Biochemist: The target is the bacterial protein YebG: MAVIVKYVVVRDGVEKMTFTTKKEADAYDKMLDIAENLNGFIGASGLELSDETLEGLSMYLAENRDQVSAILKGASPRPKAEEPAVEAPEKPAKKAASAKTPRATKKKA

The starting minibinder is: SFEEYVRRAIEAARREFPDRKIRIQQLFLAISDGRVLAYVRARDDKGRYSSVLLEYKDGEFKLIERYDDN

Co-folded model of the target and the binder:
């Protein structure tokens, strides 16, 4: 029968984005974590930024962190015009796939 | 119904992670042959991950197993 698999990234109890591959979801989840850290860092700068501008800047830097890293090292990297799709492994989390044993090392089931 | 599965899976996972410092960050939803499974992954304030595997039965997601990343 048909198998439907969705990989959902969640923040504050709300769906932020849904992907068809785990790799894309993991990458987006990591990008959001970085944006949150940047939000706090920039927010401590003393600059007068609206919450909207701060969030947008934090997201932009997180999305382009490879270029930002190069700039911080004194380089002038090419603008990144496109991000190609990344081949992802098709497997679910390994522990979940093998964890059907009733014995379970967790003993809390 | 996809949105309802997501909401109910988050609710069930919250019961397994009652400490509000533990943040639910990912949910993998699989629907196959009349079974609905959710793998919910959460992160603590030290960056460590814990996960629960849930199965939808009788109108709610029920815990199959919990995994902690130490």
């Amino acid at each position: 029968m048909a198998v439907i698999v969705k990989y959902v990234v969640v923040r504050d109890g709300v769906e932020k984005m849904t992907f068809t591959t785990k790799k894309e979801a993991d990458a987006y989840d990591k990008m959001l974590d970085i944006a949150e850290n940047l939000n706090g860092f920039i927010g401590a700068s003393g600059l007068e930024l609206s919450d909207e501008t701060l969030e947008g800047l934090s997201m932009y830097l997180a999305e382009n962190r490879d270029q930002v890293s190069a700039i911080l090292k004194g380089a002038s990297p090419r603008p990144k015009a496109e991000e190609p799709a990344v081949e992802a492994p098709e497997k679910p989390a390994k522990k979940a796939a093998s964890a059907k044993t009733p014995r379970a090392t967790k003993k809390k089931a | 119904s996809f949105e309802e599965y997501v909401r109910r899976a988050i609710e069930a996972a919250r019961r397994e992670f009652p400490d509000r410092k533990i943040r639910i960050q990912q949910l993998f939803l699989a629907i196959s042959d009349g079974r609905v499974l959710a793998y919910v992954r959460a992160r603590d304030d030290k960056g460590r991950y814990s996960s629960v595997l849930l199965e939808y039965k009788d109108g709610e997601f029920k815990l199959i197993e919990r995994y902690d990343d130490n």

Where do they meet?

Structural biologist: The binder's first strand pairs with a target strand through backbone hydrogen bonds at Ile4, Lys6, Val8 and Val10. Nearby, the target's helical surface presents Lys22 and the acidic Asp26, Asp29, Asp33 and Glu36. All structures and binding outcomes here are computed predictions, not assay measurements.

Biochemist: The first step is p.Gln25Arg+p.Gln26Met. Gln25 pairs with target Val10, lies against Arg11 and hydrogen-bonds to Asp29; Gln26 contacts target Asp26 and Asp29. Would you expect a looser hold?

Structural biologist: No, the predicted hold is about the same, so the starting design remains our reference, the best so far. Arg25 forms salt bridges with target Asp29 and Asp33 but sits near the positive Arg11. Met26 trades a hydrogen bond for packing against target Val9, Ala25 and Asp29. Gains and costs may cancel.

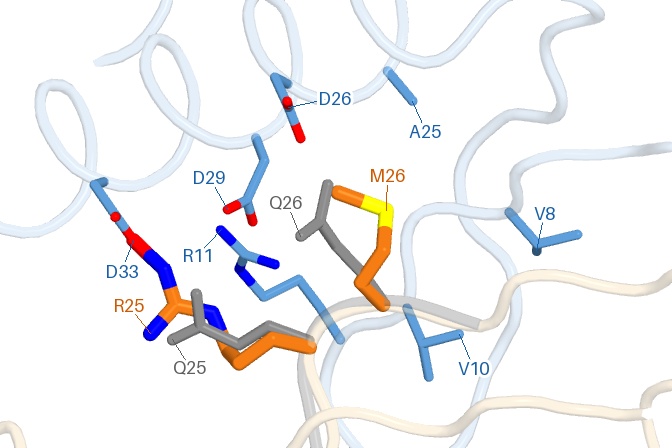
Substitutions p.Gln25Arg+p.Gln26Met near target Arg11, Asp26, Asp29 and Asp33, with old side chains gray, new ones orange and target residues blue. Only one of the repeated predictions is pictured each time, with dashes for its possible hydrogen bonds; a bond that most other predictions lack is treated as absent in the text.

Biochemist: Glu3, in the binder's first helix, has no steady contact, while Ile24 rests against target Val10. After p.Glu3Arg+p.Ile24Pro, how well does it bind?

Structural biologist: Far less well, by prediction. Arg3 only grazes target Glu15, Pro24 scarcely reaches Val10, and Gln25 loses its bond to target Asp29. Proline lacks a backbone NH and may distort the pairing strand.

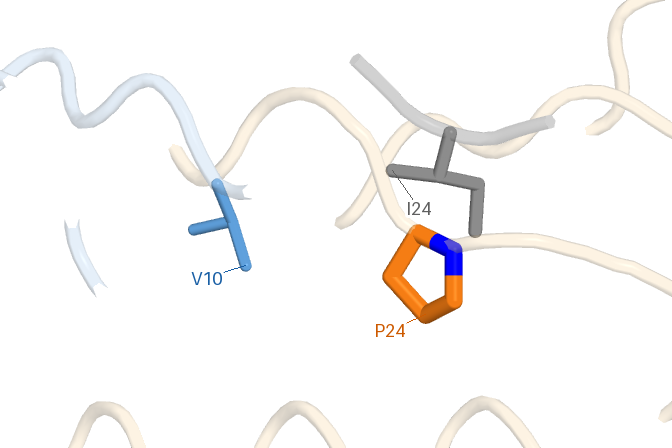
Substitution p.Ile24Pro beside target Val10.

Biochemist: Ile31 pairs with the backbone of target Ile4; Tyr67, on the binder's last strand, has no steady contact. Would p.Ile31Val+p.Tyr67Trp bind better or worse than the reference?

Structural biologist: Much worse, the model suggests. It cannot place the binder reliably, so no contacts explain the loss.

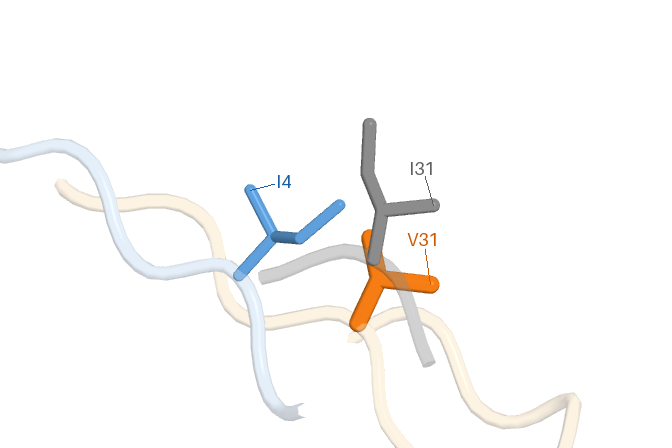
Substitution p.Ile31Val beside target Ile4.

Biochemist: Gln25 bonds to target Asp29, and Arg43, on the second strand, forms a salt bridge with target Asp33. Would p.Gln25Glu+p.Arg43Lys disrupt binding?

Structural biologist: Yes, predicted binding is severely disrupted, with no dependable arrangement. Glutamate might be repelled by the acidic patch, or lysine might bridge less well than arginine.

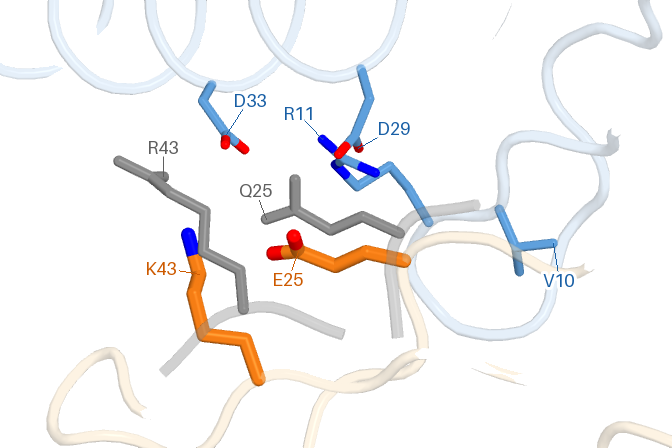
Substitutions p.Gln25Glu+p.Arg43Lys near target Val10, Arg11, Asp29 and Asp33.

Biochemist: Neither Arg66 nor Tyr67 steadily touches the target. Would p.Arg66Tyr+p.Tyr67Phe loosen the hold?

Structural biologist: No, the modelled hold is essentially unchanged, and the reference stays. Neither new ring finds a lasting partner, which probably explains it.

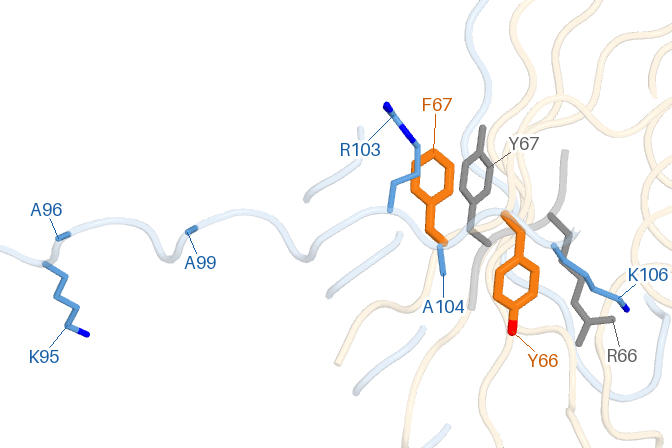
Substitutions p.Arg66Tyr+p.Tyr67Phe, drawn with target Lys95, Arg103 and Lys106.

Biochemist: Leu27 pairs with target Val8 and leans on it; Ile31 pairs with target Ile4. How does binding look after p.Leu27Ile+p.Ile31Glu?

Structural biologist: Better than before, by prediction, so this becomes the reference. Both backbone pairings persist, and Ile27 now nestles against target Val10. Beta-branched isoleucine suits strands and may fit these valines better, though Glu31 could also contribute.

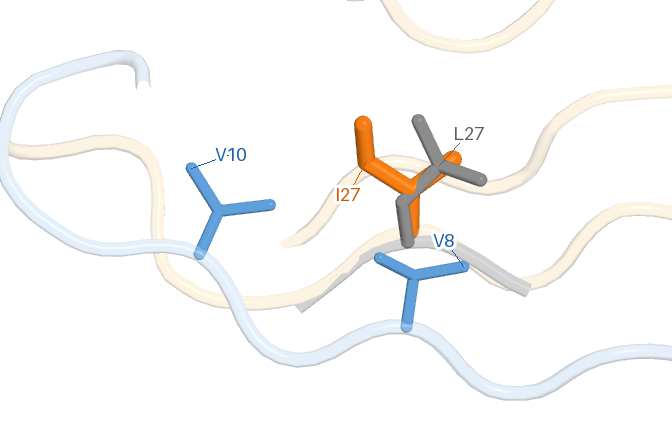
Substitution p.Leu27Ile beside target Val8 and Val10.

Biochemist: Ile24 now only brushes target Val10, and Tyr39, on the second strand, has no steady contact. Would p.Ile24Tyr+p.Tyr39His bind better or worse?

Structural biologist: It is predicted to be far worse. Tyr24 reaches target Arg11 and hydrogen-bonds to Glu36, while His39 finds no partner. The binder shifts, gaining some contacts but losing the packing of Gln25, Gln26 and Phe28 against target Arg11, Asp29 and Lys22, respectively. The large ring may force a poorer fit.

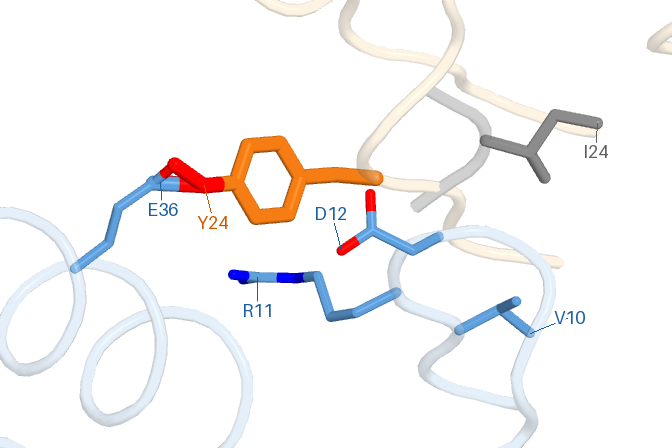
Substitution p.Ile24Tyr near target Val10, Arg11, Asp12 and Glu36, with the old binder laid onto the new pose.

Biochemist: Glu31 pairs with target Ile4, and Arg43 bridges to target Asp33. Would p.Glu31Val+p.Arg43Gln disrupt binding?

Structural biologist: Yes, heavily, in the prediction, and no trustworthy placement emerges. Glutamine cannot form that salt bridge, but Val31 and the removal of Arg43 have each now featured in two large losses, so either could be responsible.

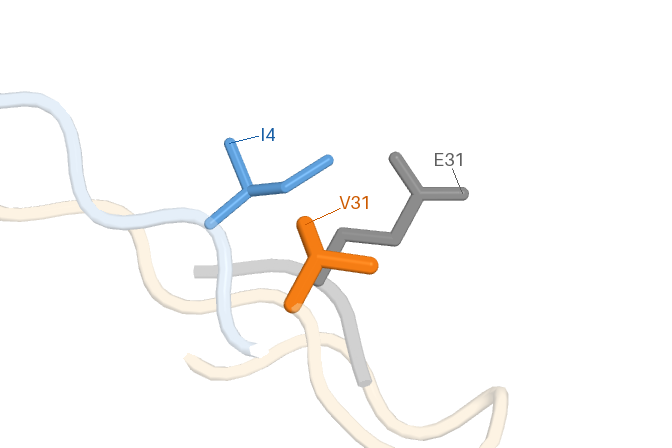
Substitution p.Glu31Val beside target Ile4.

Biochemist: Tyr49, on the third strand, skims target Asp29 and Asp33; Leu63, on the last, has no steady contact. Would p.Tyr49Phe+p.Leu63Lys weaken the hold?

Structural biologist: No, the expected hold is much the same, and we keep the reference. Neither new residue engages the target, so the tyrosine hydroxyl seems dispensable.

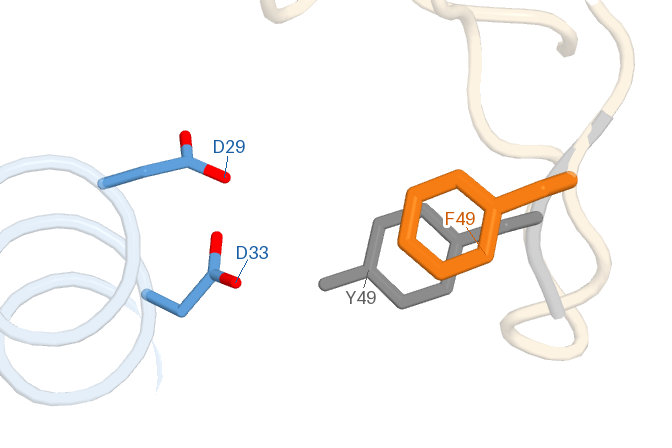
Substitution p.Tyr49Phe near target Asp29 and Asp33.

Biochemist: Phe2, in the first helix, lies against target Lys6, Val8 and Thr18; Glu65 has no steady partner. After p.Phe2Tyr+p.Glu65Asp, how well does it bind?

Structural biologist: Probably about as well as before, in the model, so the reference stands. Tyr2 keeps the Lys6 and Val8 contacts and hydrogen-bonds to target Glu15 and Thr18, while Asp65 stays unengaged. The new bonds may merely replace bonds to water.

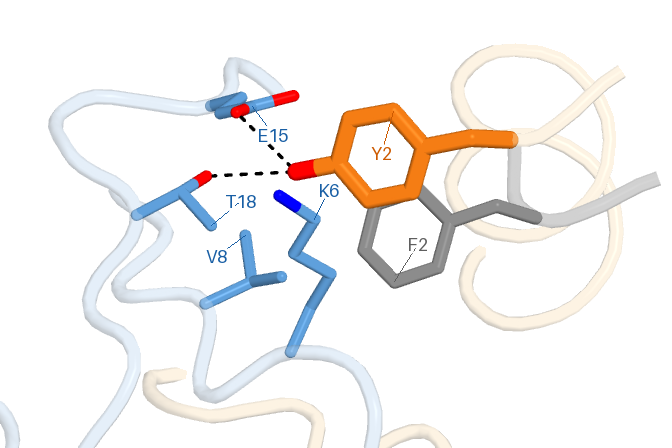
Substitution p.Phe2Tyr among target Lys6, Val8, Glu15 and Thr18.

Biochemist: Helix residue Ile10 lightly touches target Val10 and Gly13; Ile27 pairs with target Val8 and sits against Val10. Would p.Ile10Met+p.Ile27Leu be better or worse?

Structural biologist: Worse than the reference, by prediction. Met10 packs against target Val10, Leu27 returns to Val8, and Phe2 loses target Thr18. That fits a preference for isoleucine at 27, although Met10 may share the blame.

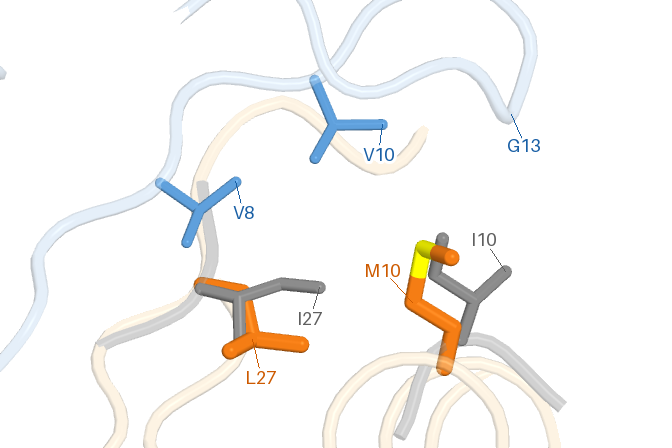
Substitutions p.Ile10Met+p.Ile27Leu near target Val8, Val10 and Gly13.

Biochemist: Phe2 covers target Lys6, Val8 and Thr18; Arg23, on the first strand, bridges to target Glu36 near Arg11. Would p.Phe2Tyr+p.Arg23Asn disrupt binding?

Structural biologist: Yes, the computed loss is large. Tyr2 bonds much as before, but Asn23 has no lasting contact. Since Tyr2 was tolerated earlier, losing Arg23 is the likelier cause, perhaps because its positive charge suits this acidic region.

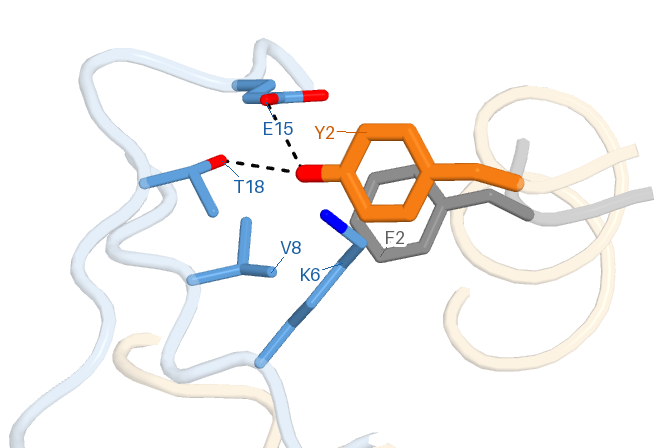
Substitution p.Phe2Tyr among target Lys6, Val8, Glu15 and Thr18.

Biochemist: Arg66 and Asp68, on the last strand, have no steady target partners. Would p.Arg66Tyr+p.Asp68Phe loosen the hold?

Structural biologist: No, the predicted hold hardly moves, and the reference is retained. Neither ring settles against the target, so this end of the binder appears peripheral.

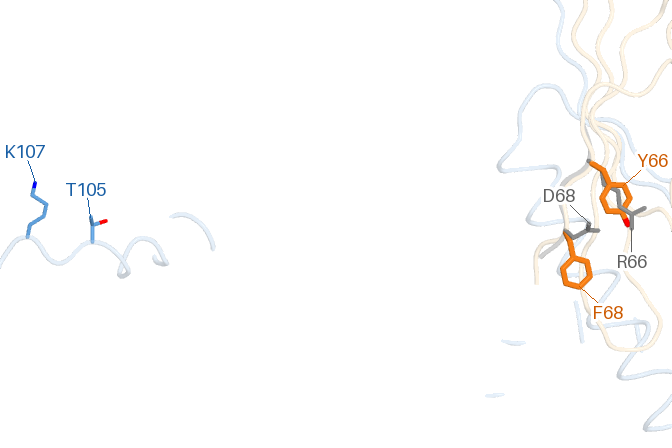
Substitutions p.Arg66Tyr+p.Asp68Phe, drawn with target Thr105 and Lys107.

Biochemist: Glu3 has no steady contact, while Phe28, mid-strand, presses against target Tyr7 and Lys22. After p.Glu3Arg+p.Phe28Ala, how well does it bind?

Structural biologist: Better, according to the model, making this the new reference. Arg3 grazes target Glu15, and Ala28 retains only Tyr7. Binder Val6 gains contact with target Val8 and Glu15, and Gln26 now hydrogen-bonds to target Asp29. Removing the ring may let the binder settle closer, or the charge reversal may help near Glu15. Arg3's presence here also points toward Pro24 for the earlier loss.

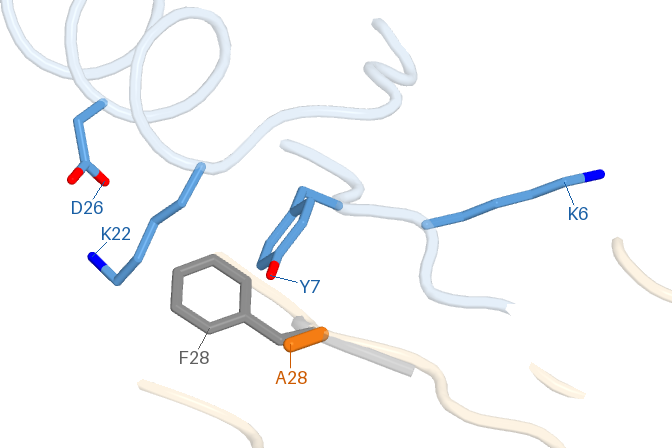
Substitution p.Phe28Ala near target Lys6, Tyr7, Lys22 and Asp26.

Biochemist: Gln25 now bonds to target Val10, Arg11 and Asp33; Leu29 pairs with target Lys6. Would p.Gln25Arg+p.Leu29Ile bind better or worse?

Structural biologist: Neither; the prediction is about level, so the reference stays. Ile29 keeps the backbone pairing. Arg25 again bridges to target Asp29 and Asp33 beside Arg11, while Arg23 loses its bridge to target Glu36. That bridge therefore seems expendable, at least when others form.

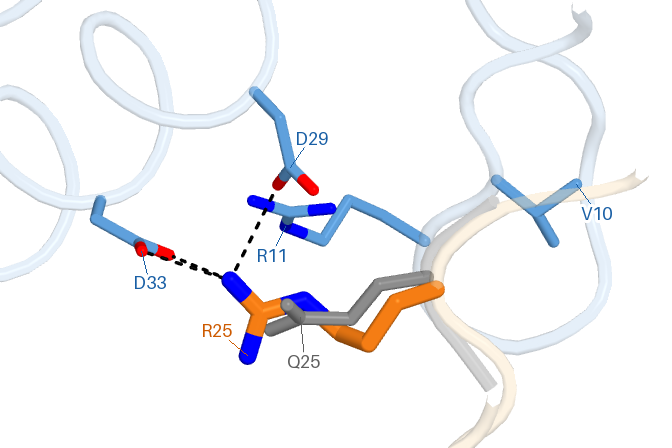
Substitution p.Gln25Arg near target Val10, Arg11, Asp29 and Asp33.

Biochemist: Ile27 pairs with target Val8 and contacts Val10; Ala30 just reaches target Ile4 and Val5. Would p.Ile27Phe+p.Ala30Arg disrupt binding?

Structural biologist: Yes, predicted binding falls sharply, leaving the binder's position uncertain. Either larger side chain might crowd the paired strands.

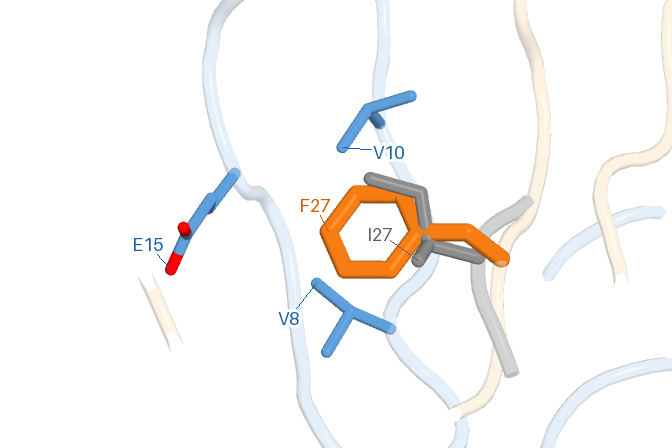
Substitution p.Ile27Phe near target Val8, Val10 and Glu15.

Biochemist: Gln26 hydrogen-bonds to target Asp26 and Asp29; Glu31 pairs with target Ile4. Would p.Gln26Thr+p.Glu31Lys loosen the hold?

Structural biologist: No, the modelled hold is about the same, and the reference stands. Thr26 rests against target Asp29, and Gln25 picks up a hydrogen bond there, possibly compensating. Lys31 keeps the backbone pairing, suggesting that the sign of the charge matters little at 31.

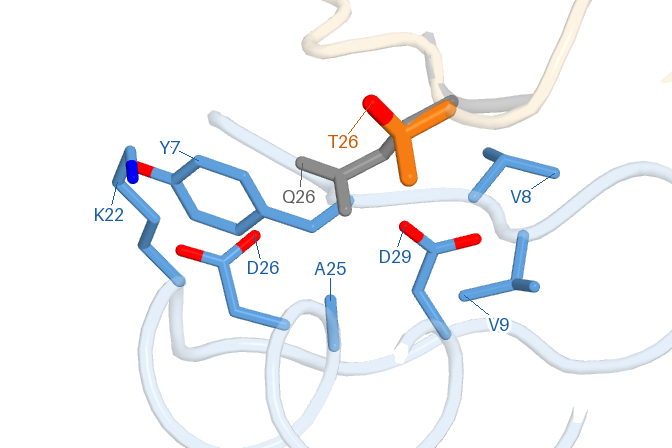
Substitution p.Gln26Thr near target Val9, Ala25, Asp26 and Asp29.

Biochemist: Which design comes out best overall?

Structural biologist: The one carrying p.Glu3Arg+p.Leu27Ile+p.Phe28Ala+p.Ile31Glu, with a confidently modelled interface and far better predicted binding than the start: SFREYVRRAIEAARREFPDRKIRIQQIALAESDGRVLAYVRARDDKGRYSSVLLEYKDGEFKLIERYDDN

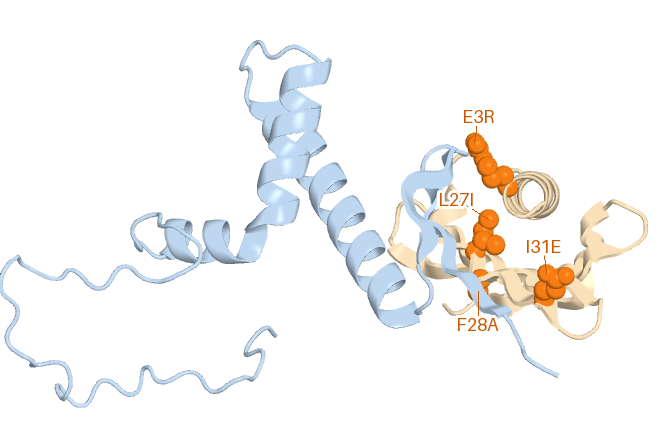
The whole final complex, with the target pale blue, the binder pale orange and side chains that differ from the start as orange spheres.

Biochemist: So what does this target want from a binder?

Structural biologist: The predictions favor a strand whose positions 25, 27, 29 and 31 pair with target Val10, Val8, Lys6 and Ile4. Along it they favor isoleucine at 27, alanine at 28 and a long charged residue at 31. Glutamine or arginine serves at 25, and 26 is permissive. From the helix, an aromatic at 2, with Val6 and Ile10, covers the target strand, and Arg3 lies near target Glu15.

They also favor arginines facing the acidic surface. In the best design, Arg23 meets target Glu36, Arg41 meets Asp26 and Asp29, and Arg43 meets Asp33.

They argue against replacing Arg23 or Arg43, and against proline or tyrosine at 24, glutamate at 25, added bulk at 27 and 30, and valine at 31. Because substitutions came in pairs, each single-residue preference remains an inference.